# Tuning a minibinder against a DUF7226 domain-containing protein

The target, a DUF7226 domain-containing protein from Bacteroidales: MDSIQVVKEPELPFPQADSFERVINLCELLKQKGFICKDDITQNYDFDHRQTDYYSNAAKYLGLVEVVRENQQIGCILTRNGSRIFNLPIIERQLEFVKLILAHTAFQNTLKLYFDKGNVPTKGEVVEIMKSAKLYNIDSEQTYKRRASTVISWINWILELIE

The starting 70-residue minibinder: RRWLYRRYRRLKRRYLNSISNPRDRRLFRRLSRRIDRLADRMSDDSFSAMLFLMDLIVDAEDRRRRRRRR

Predicted structure:
Amino acid sequence: MDSIQVVKEPELPFPQADSFERVINLCELLKQKGFICKDDITQNYDFDHRQTDYYSNAAKYLGLVEVVRENQQIGCILTRNGSRIFNLPIIERQLEFVKLILAHTAFQNTLKLYFDKGNVPTKGEVVEIMKSAKLYNIDSEQTYKRRASTVISWINWILELIE
Amino acid sequence: RRWLYRRYRRLKRRYLNSISNPRDRRLFRRLSRRIDRLADRMSDDSFSAMLFLMDLIVDAEDRRRRRRRR
């Protein structure tokens, strides 16, 4: 019996954030500061606005971050679950990240394929997995391919974590 | 919690020293050491997540064993 149950795919943009470490770092910054407007996130990480949206959307997809308005500025805060996770000791926190990632069909099935093959799945293989996962609002092959890169990157993060 | 430990012990007994793929064997052993060290301090959900990862490695090893008997 699987211990990580797949959740219903959220009606949120699928992650396009190839550095899971940067997702974590964004959440760490929010833990320190509470609220950060998007312009300040952009400056702090030397991002452009698109990368700020990609990484905040990835954190939001995992349920770690929410976008709010404070003093007429749009920015980010940690969710209740995000706050809980970032108060855990590092080992348990890392396992919570594994659970959050693998609760989503595209990531769980890609990791399963990794072990079945003995190798990292190709982008084409990941795209086929993503197409069967009922993802929100993806309708171009180019978008599938770009986001398949994120799936592969986050699976590699999981593998390197247990290495 | 007892059934999680029982499942873990069964996997460990059967696979700790018998996984043929060296990378998979190393990963399995590392997961096993983390459970041995941390199980009393981790949540049931975290314990189950580690067992899920161990099961993926086991399933791949079982597929390799079936292929070798062909």
């Amino acid at each position: 019996m699987d211990s990580i149950q797949v959740v219903k795919e959220p009606e949120l943009p699928f992650p396009q954030a190839d550095s899971f470490e940067r997702v974590i770092n964004l959440c760490e910054l929010l833990k320190q500061k509470g609220f950060i407007c998007k312009d300040d996130i952009t400056q702090n990480y030397d991002f452009d606005h698109r990368q700020t949206d990609y990484y905040s959307n990835a954190a939001k997809y995992l349920g770690l971050v929410e976008v709010v308005r404070e003093n007429q500025q749009i920015g980010c805060i940690l969710t209740r679950n995000g706050s809980r996770i970032f108060n855990l000791p590092i080992i348990e926190r890392q396992l919570e990240f594994v659970k959050l990632i693998l609760a989503h069909t595209a990531f769980q099935n890609t990791l399963k394929l990794y072990f079945d093959k003995g190798n990292v799945p190709t982008k084409g293989e990941v795209v086929e997995i993503m197409k069967s996962a009922k993802l929100y609002n993806i309708d171009s092959e180019q978008t599938y391919k770009r986001r398949a890169s994120t799936v592969i990157s986050w699976i590699n993060w999981i593998l390197e974590l247990i290495e | 919690r007892r059934w999680l430990y029982r499942r873990y012990r069964r996997l460990k007994r059967r696979y700790l020293n018998s996984i043929s793929n060296p990378r998979d064997r190393r990963l399995f052993r590392r997961l096993s050491r983390r459970i041995d060290r941390l199980a009393d301090r981790m949540s049931d959900d975290s314990f189950s997540a580690m067992l899920f990862l161990m099961d993926l490695i086991v399933d791949a090893e079982d597929r390799r064993r079936r292929r070798r008997r062909r």

The site is mostly helical. It offers hydrophobic target residues, including Leu95, Val98, Leu111, Phe115 and Ile162, among charged ones such as Glu92, Glu96, Lys99 and Asp116. The binder's third helix lies along the target from Leu95 to Asp116 and also meets its N-terminus. The second helix reaches target Ile91, the region around Phe115, and Leu161 through Glu163.

All structures and binding effects here are computed, and none has been measured. Each variant is compared with the template, the best design up to that point. Target residues are labelled as such; all others belong to the binder.

## 1. S46A

Ser46, in the third helix, rests against target Leu95. With alanine there, the variant ranks about level with the template. Ala46 keeps the contact, which suggests that the hydroxyl adds little, while Phe52 loses target Asp2. The starting design remains the template.

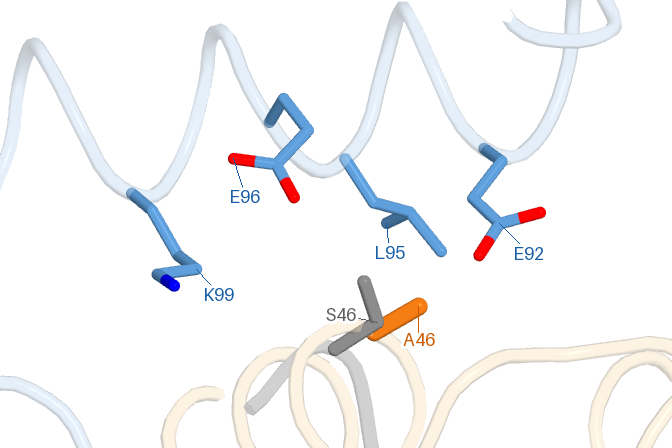
S46A beside target Glu92, Leu95, Glu96 and Lys99, with the old side chain in gray, the new one in orange and target residues in blue. Here and below, any dashes link polar atoms that lie close in one sampled model; the text follows the consensus of the predictions, so the two can differ.

## 2. R23E, F52Y, L53A

Arg23, in the second helix, hydrogen-bonds to target Tyr114 and the backbone of target Gly118. In the third helix, Phe52 sits among target Asp2, Ser3, Ile4, Leu102 and Gln108, and Leu53 meets target Val98.

The predicted effect is strongly negative, and the variant is dropped. It cannot be placed reliably on the target, so its contacts are unknown. The reversed charge, the added hydroxyl and the lost hydrophobic bulk could each contribute.

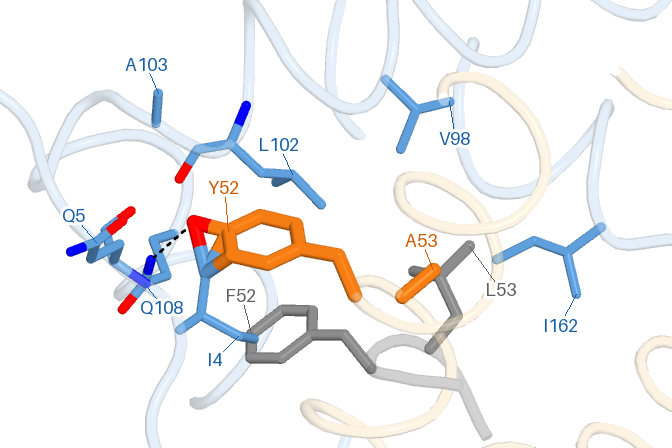
F52Y and L53A, with target residues including Ile4, Val98, Leu102 and Gln108.

## 3. A49V

Ala49, in the third helix, touches target Lys99. The valine variant ranks far higher and becomes the template. Val49 keeps that contact and adds target Leu95 and Val98, although Phe52 loses target Asp2. The two extra methyl groups probably fill hydrophobic space that alanine leaves empty.

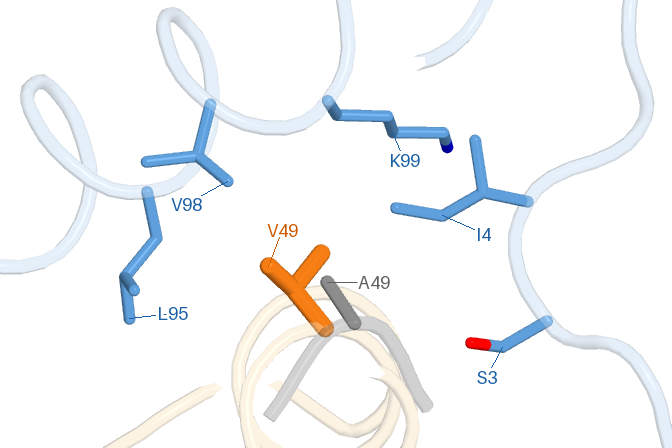
A49V among target Ser3, Ile4, Leu95, Val98 and Lys99.

## 4. R30G

Arg30, in the second helix, lies against target Glu163 and hydrogen-bonds to its backbone. Removing the side chain leaves the ranking essentially unchanged, and the template stays. Gly30 only grazes target Ile162, so the arginine's contacts at the end of the target chain appear dispensable.

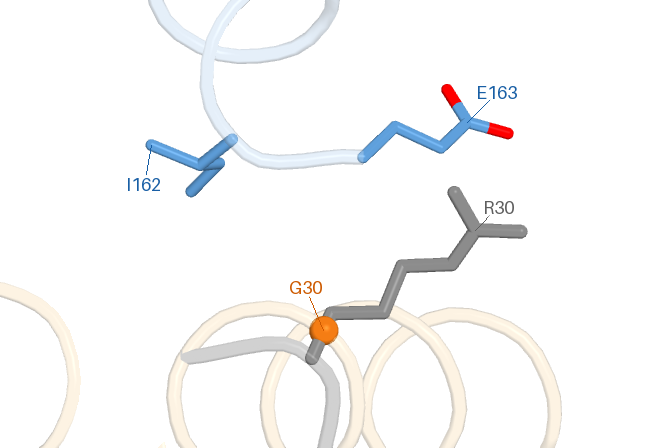
R30G next to target Ile162 and Glu163.

## 5. R41Y

Arg41, late in the second helix, has only a glancing contact with target Glu92. The predicted effect of tyrosine is neutral, and it is not adopted. Tyr41 is just as marginal a partner, and a new contact between Met42 and target Glu92 brings no evident benefit.

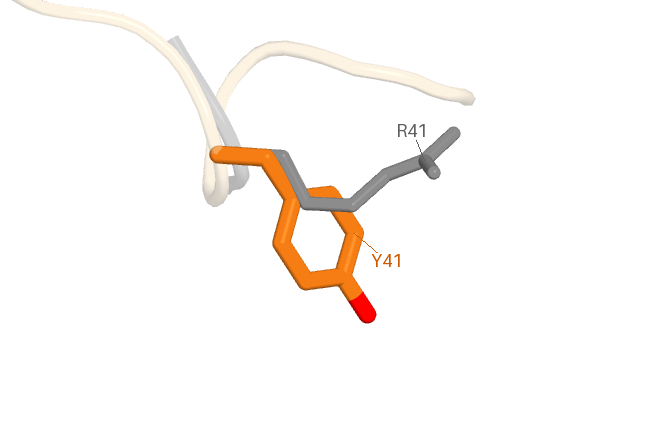
R41Y, with no target residue near enough to show.

## 6. L27I, R41D, S46A

Leu27, in the second helix, spans target Phe115 and Ile162. Arg41 skims target Glu92, and in this template Ser46 only brushes target Glu92 and Leu95.

The combination ranks neither higher nor lower to any real degree, so the template stands. Ile27 keeps only target Ile162, Asp41 remains peripheral, and Ala46 settles against target Leu95. Elsewhere, Val49 gains target Ile4 and Arg34 loses its packing against target Ile162. These changes may cancel, or each may matter little.

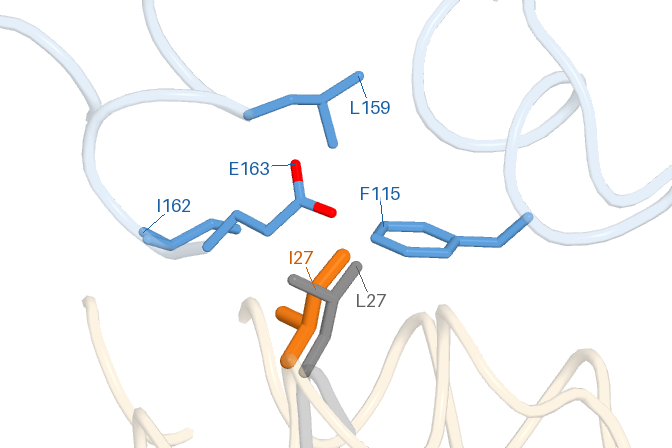
L27I with target Phe115, Leu159, Ile162 and Glu163.

## 7. D45S, S46A, M50L

All three positions lie early in the third helix. Asp45, which pairs with target Lys99 in the starting design, sits near the negative charge of target Glu96 in this template. Ser46 brushes target Glu92 and Leu95, and Met50 leans on the same leucine.

Together the mutations are predicted to stabilize the complex, and all three enter the template. Ser45 hydrogen-bonds to target Glu96, while Ala46 and Leu50 both contact target Leu95. Exchanging charge repulsion for a hydrogen bond is a plausible explanation. S46A alone is neutral in the starting design, but no variant separates D45S from M50L, so the gain belongs to the set.

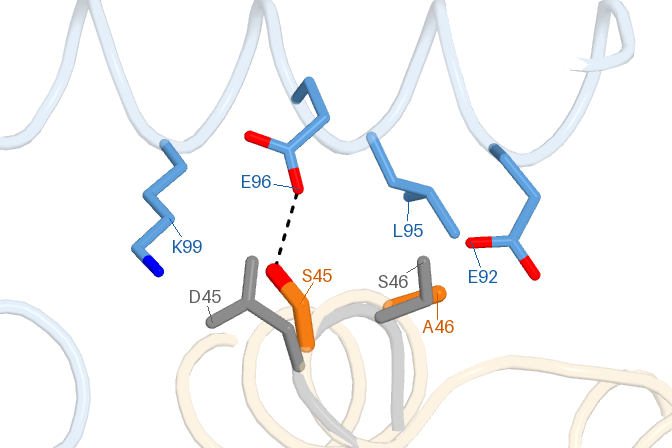
D45S and S46A facing target Glu92, Leu95, Glu96 and Lys99.

## 8. A46L, L50A, I57T

Ala46 and Leu50 share target Leu95, and Ile57, further along the third helix, touches target Phe115. This variant ranks lower and is set aside.

Leu46 reaches target Glu92, Leu95 and Glu96, Ala50 has no lasting contact, and Thr57 still meets target Phe115. The second helix also changes partners. Arg23 gives up packing against target Tyr114 and gains target Leu159 and Glu160, Leu27 leaves target Phe115, and Arg34 moves a hydrogen bond from the backbone of target Leu161 to that of target Ile91. Extra bulk at 46 may fail to compensate for a smaller side chain at 50 and a more polar one at 57.

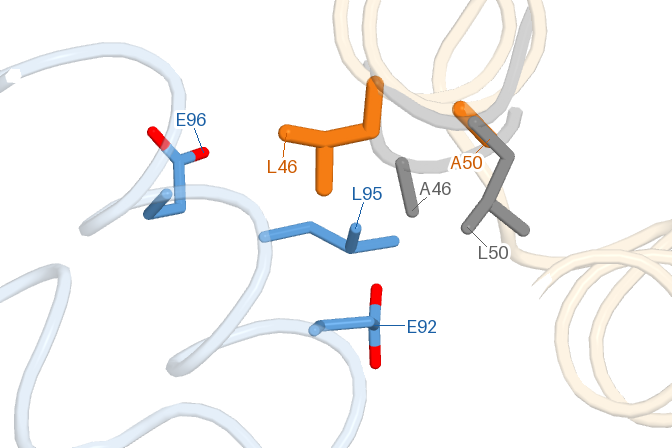
A46L and L50A beside target Glu92, Leu95 and Glu96.

## 9. R41Y

Arg41 still just grazes target Glu92, but the template now carries D45S, S46A and M50L. Here tyrosine is predicted to destabilize the complex greatly, and it is rejected. The binder adopts a different pose, in which Tyr41 has no consistent partner.

The contacts do not explain the contrast with variant 5. A mutation tolerated in one template evidently needs checking again in the next.

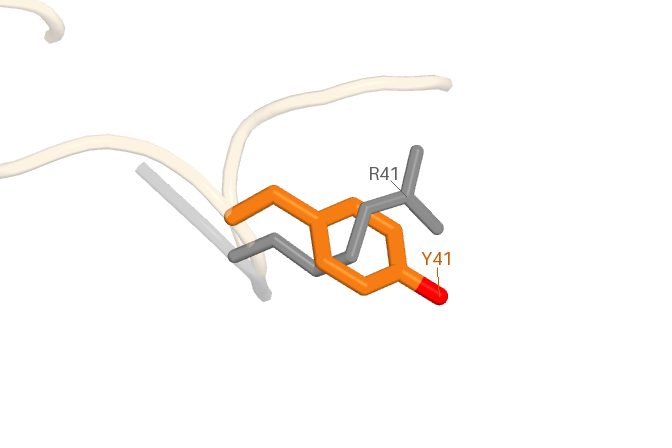
R41Y with the old binder overlaid on the new pose and no target residue close enough to draw.

## 10. R7V, R30K, L31E

Arg7, in the first helix, lightly touches target Met1. In the second helix, Arg30 lies against target Glu163 and Leu31 against target Ile162. The variant ranks far lower, leaving the template in place.

Val7 contacts target Met1, but Lys30 and Glu31 hold no steady partners. Arg23 loses target Tyr114 and Leu27 loses target Phe115, while Met42, Ala46 and Val49 gain target Leu95, Glu92 and Ile4, respectively. A carboxylate is a poor substitute for leucine against a hydrophobic side chain, which makes L31E a suspect, though the other mutations may share the cost.

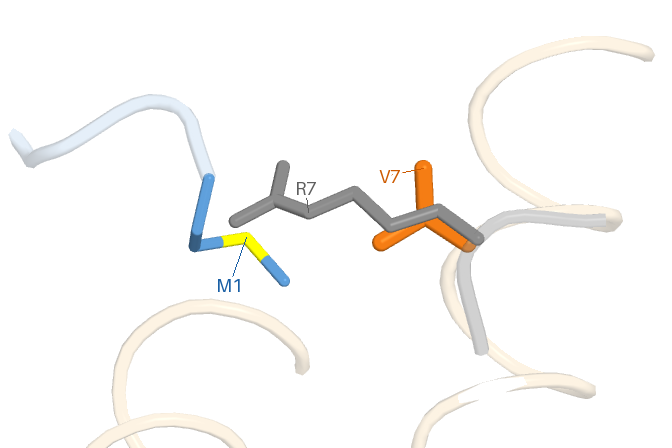
R7V next to target Met1.

## 11. L31A, L53Q, D59F

Leu31 contacts target Ile162, and Leu53 sits loosely among target Val98, Leu102, Leu111, Ile158 and Ile162. Asp59, in the third helix, has no regular partner.

The predicted effect is large and negative, so none is kept. No dependable bound structure emerges. Shortening Leu31 and putting a polar amide in the hydrophobic surroundings of position 53 are likely liabilities, but neither is tested alone.

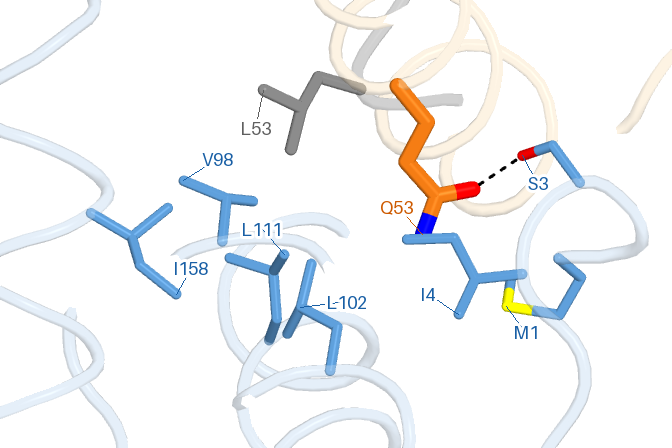
L53Q amid target residues including Val98, Leu102, Leu111 and Ile158.

## 12. D59S

Asp59, which makes no sustained contact with the target, now changes on its own. The ranking hardly moves, and the template is retained. Ser59 finds no partner either, suggesting that the charge here is unimportant to the interface.

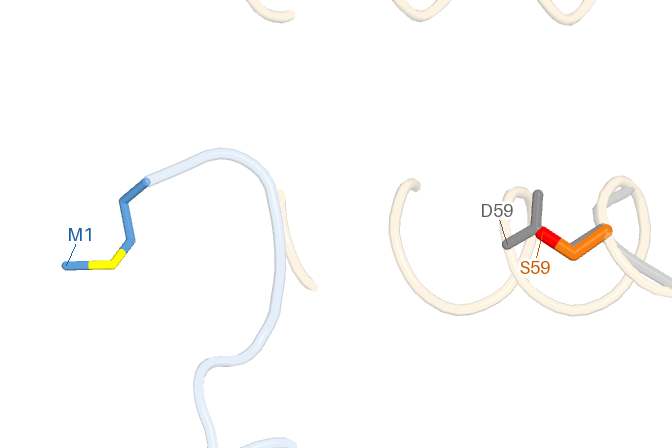
D59S with target Met1.

## 13. D55W

Asp55, in the third helix, just reaches target Met1. Tryptophan is predicted to leave the stability of the complex much as it is, and is not carried forward. Trp55 merely skims target Lys112, so its large ring probably buries little target surface. Elsewhere, Arg30 gains a hydrogen bond to the backbone of target Glu163, Arg67 forms a salt bridge with target Asp116, and Leu38 loses target Ile91.

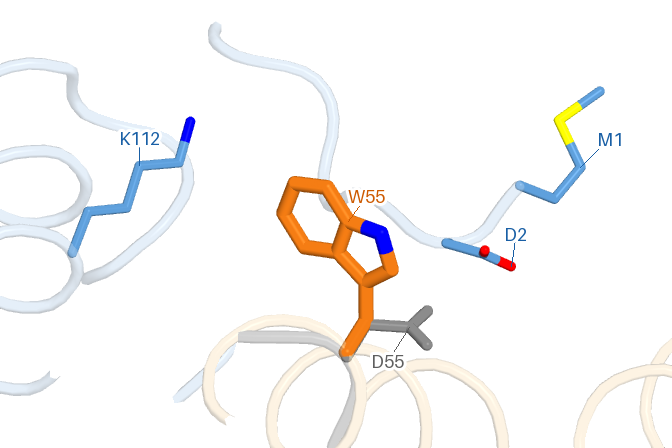
D55W near target Met1, Asp2 and Lys112.

## 14. A60I

Ala60, in the third helix, rests on target Phe115. With isoleucine the design ranks far lower, so alanine stays. Ile60 touches both target Phe115 and Asp116, so lost contacts do not account for the drop. A bulky, branched side chain may crowd a spot where the helices approach closely.

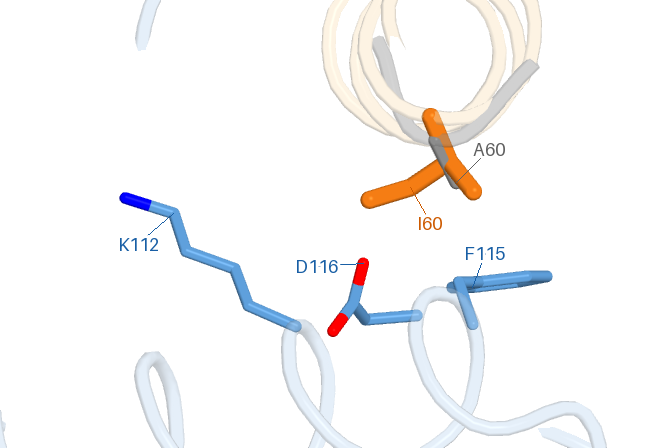
A60I against target Lys112, Phe115 and Asp116.

## 15. R7M

Arg7 makes only a faint contact from the first helix to target Met1. Methionine has a strongly negative predicted effect and is discarded. The pose shifts, and Met7 has no persistent target contact. So slight a contact hardly explains the result. Arginine may instead support the binder's fold or its attraction to an acidic target surface, which would also fit variant 10.

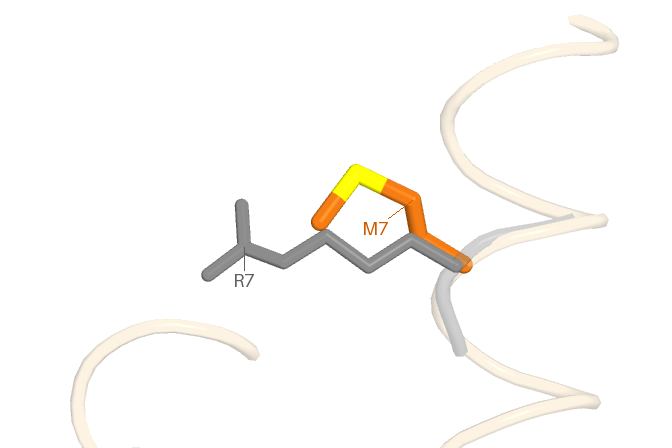
R7M with the old binder superimposed on the new pose and no target residue within drawing range.

## 16. D24V

Asp24, in the second helix, grazes target Phe115. Valine is predicted to stabilize the complex, and this variant becomes the template. Val24 packs against that phenylalanine, whose ring probably suits a nonpolar neighbour better than a carboxylate.

Nearby contacts rearrange too. Arg23 trades target Tyr114 for a hydrogen bond to target Asn119, Leu53 gains target Ile162, Ala60 gains target Asp116, and Leu27 releases target Phe115.

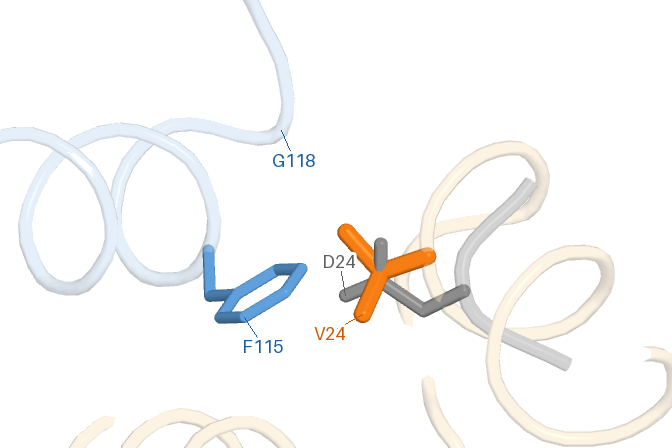
D24V beside target Phe115 and Gly118.

## The final design

The best design carries D24V, D45S, S46A, A49V and M50L. It ranks far higher than the starting design, and its interface is predicted with confidence.

Its sequence: RRWLYRRYRRLKRRYLNSISNPRVRRLFRRLSRRIDRLADRMSDSAFSVLLFLMDLIVDAEDRRRRRRRR

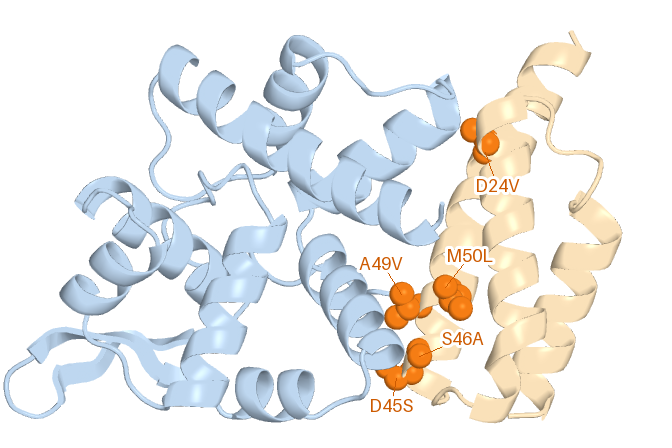
The whole final complex, with the target in pale blue, the binder in pale orange and the side chains that differ from the start as orange spheres.

## What this target wants from a binder

The predictions favor hydrophobic side chains sized to fit. The clearest cases are valine at 49, against target Leu95, Val98 and Lys99, and valine at 24, against target Phe115. At position 60, beside the same ring, they strongly prefer alanine to isoleucine.

The rest of the modelled core is also nonpolar. Ala46 and Leu50 cover target Leu95, Phe52 meets target Ile4 and Leu102, Leu56 and Ile57 contact target Phe115, and Leu27, Leu31 and Leu53 gather at target Ile162. Variants that shrink or add polarity to positions 31, 50, 52, 53 or 57 rank lower, apart from the conservative M50L, although these changes appear only in combinations.

At the rim, the predictions favor a small, neutral hydrogen-bond donor at 45, facing target Glu96, at least alongside Ala46 and Leu50. Positions 30, 55 and 59 tolerate the single mutations tried, without benefit. Arg7 and Arg41 are safer kept despite their faint contacts, because replacing them can change the modelled pose. Above all, the predictions argue against bulk at 60, acidic side chains beside the target's hydrophobic residues, and loss of nonpolar packing in the core.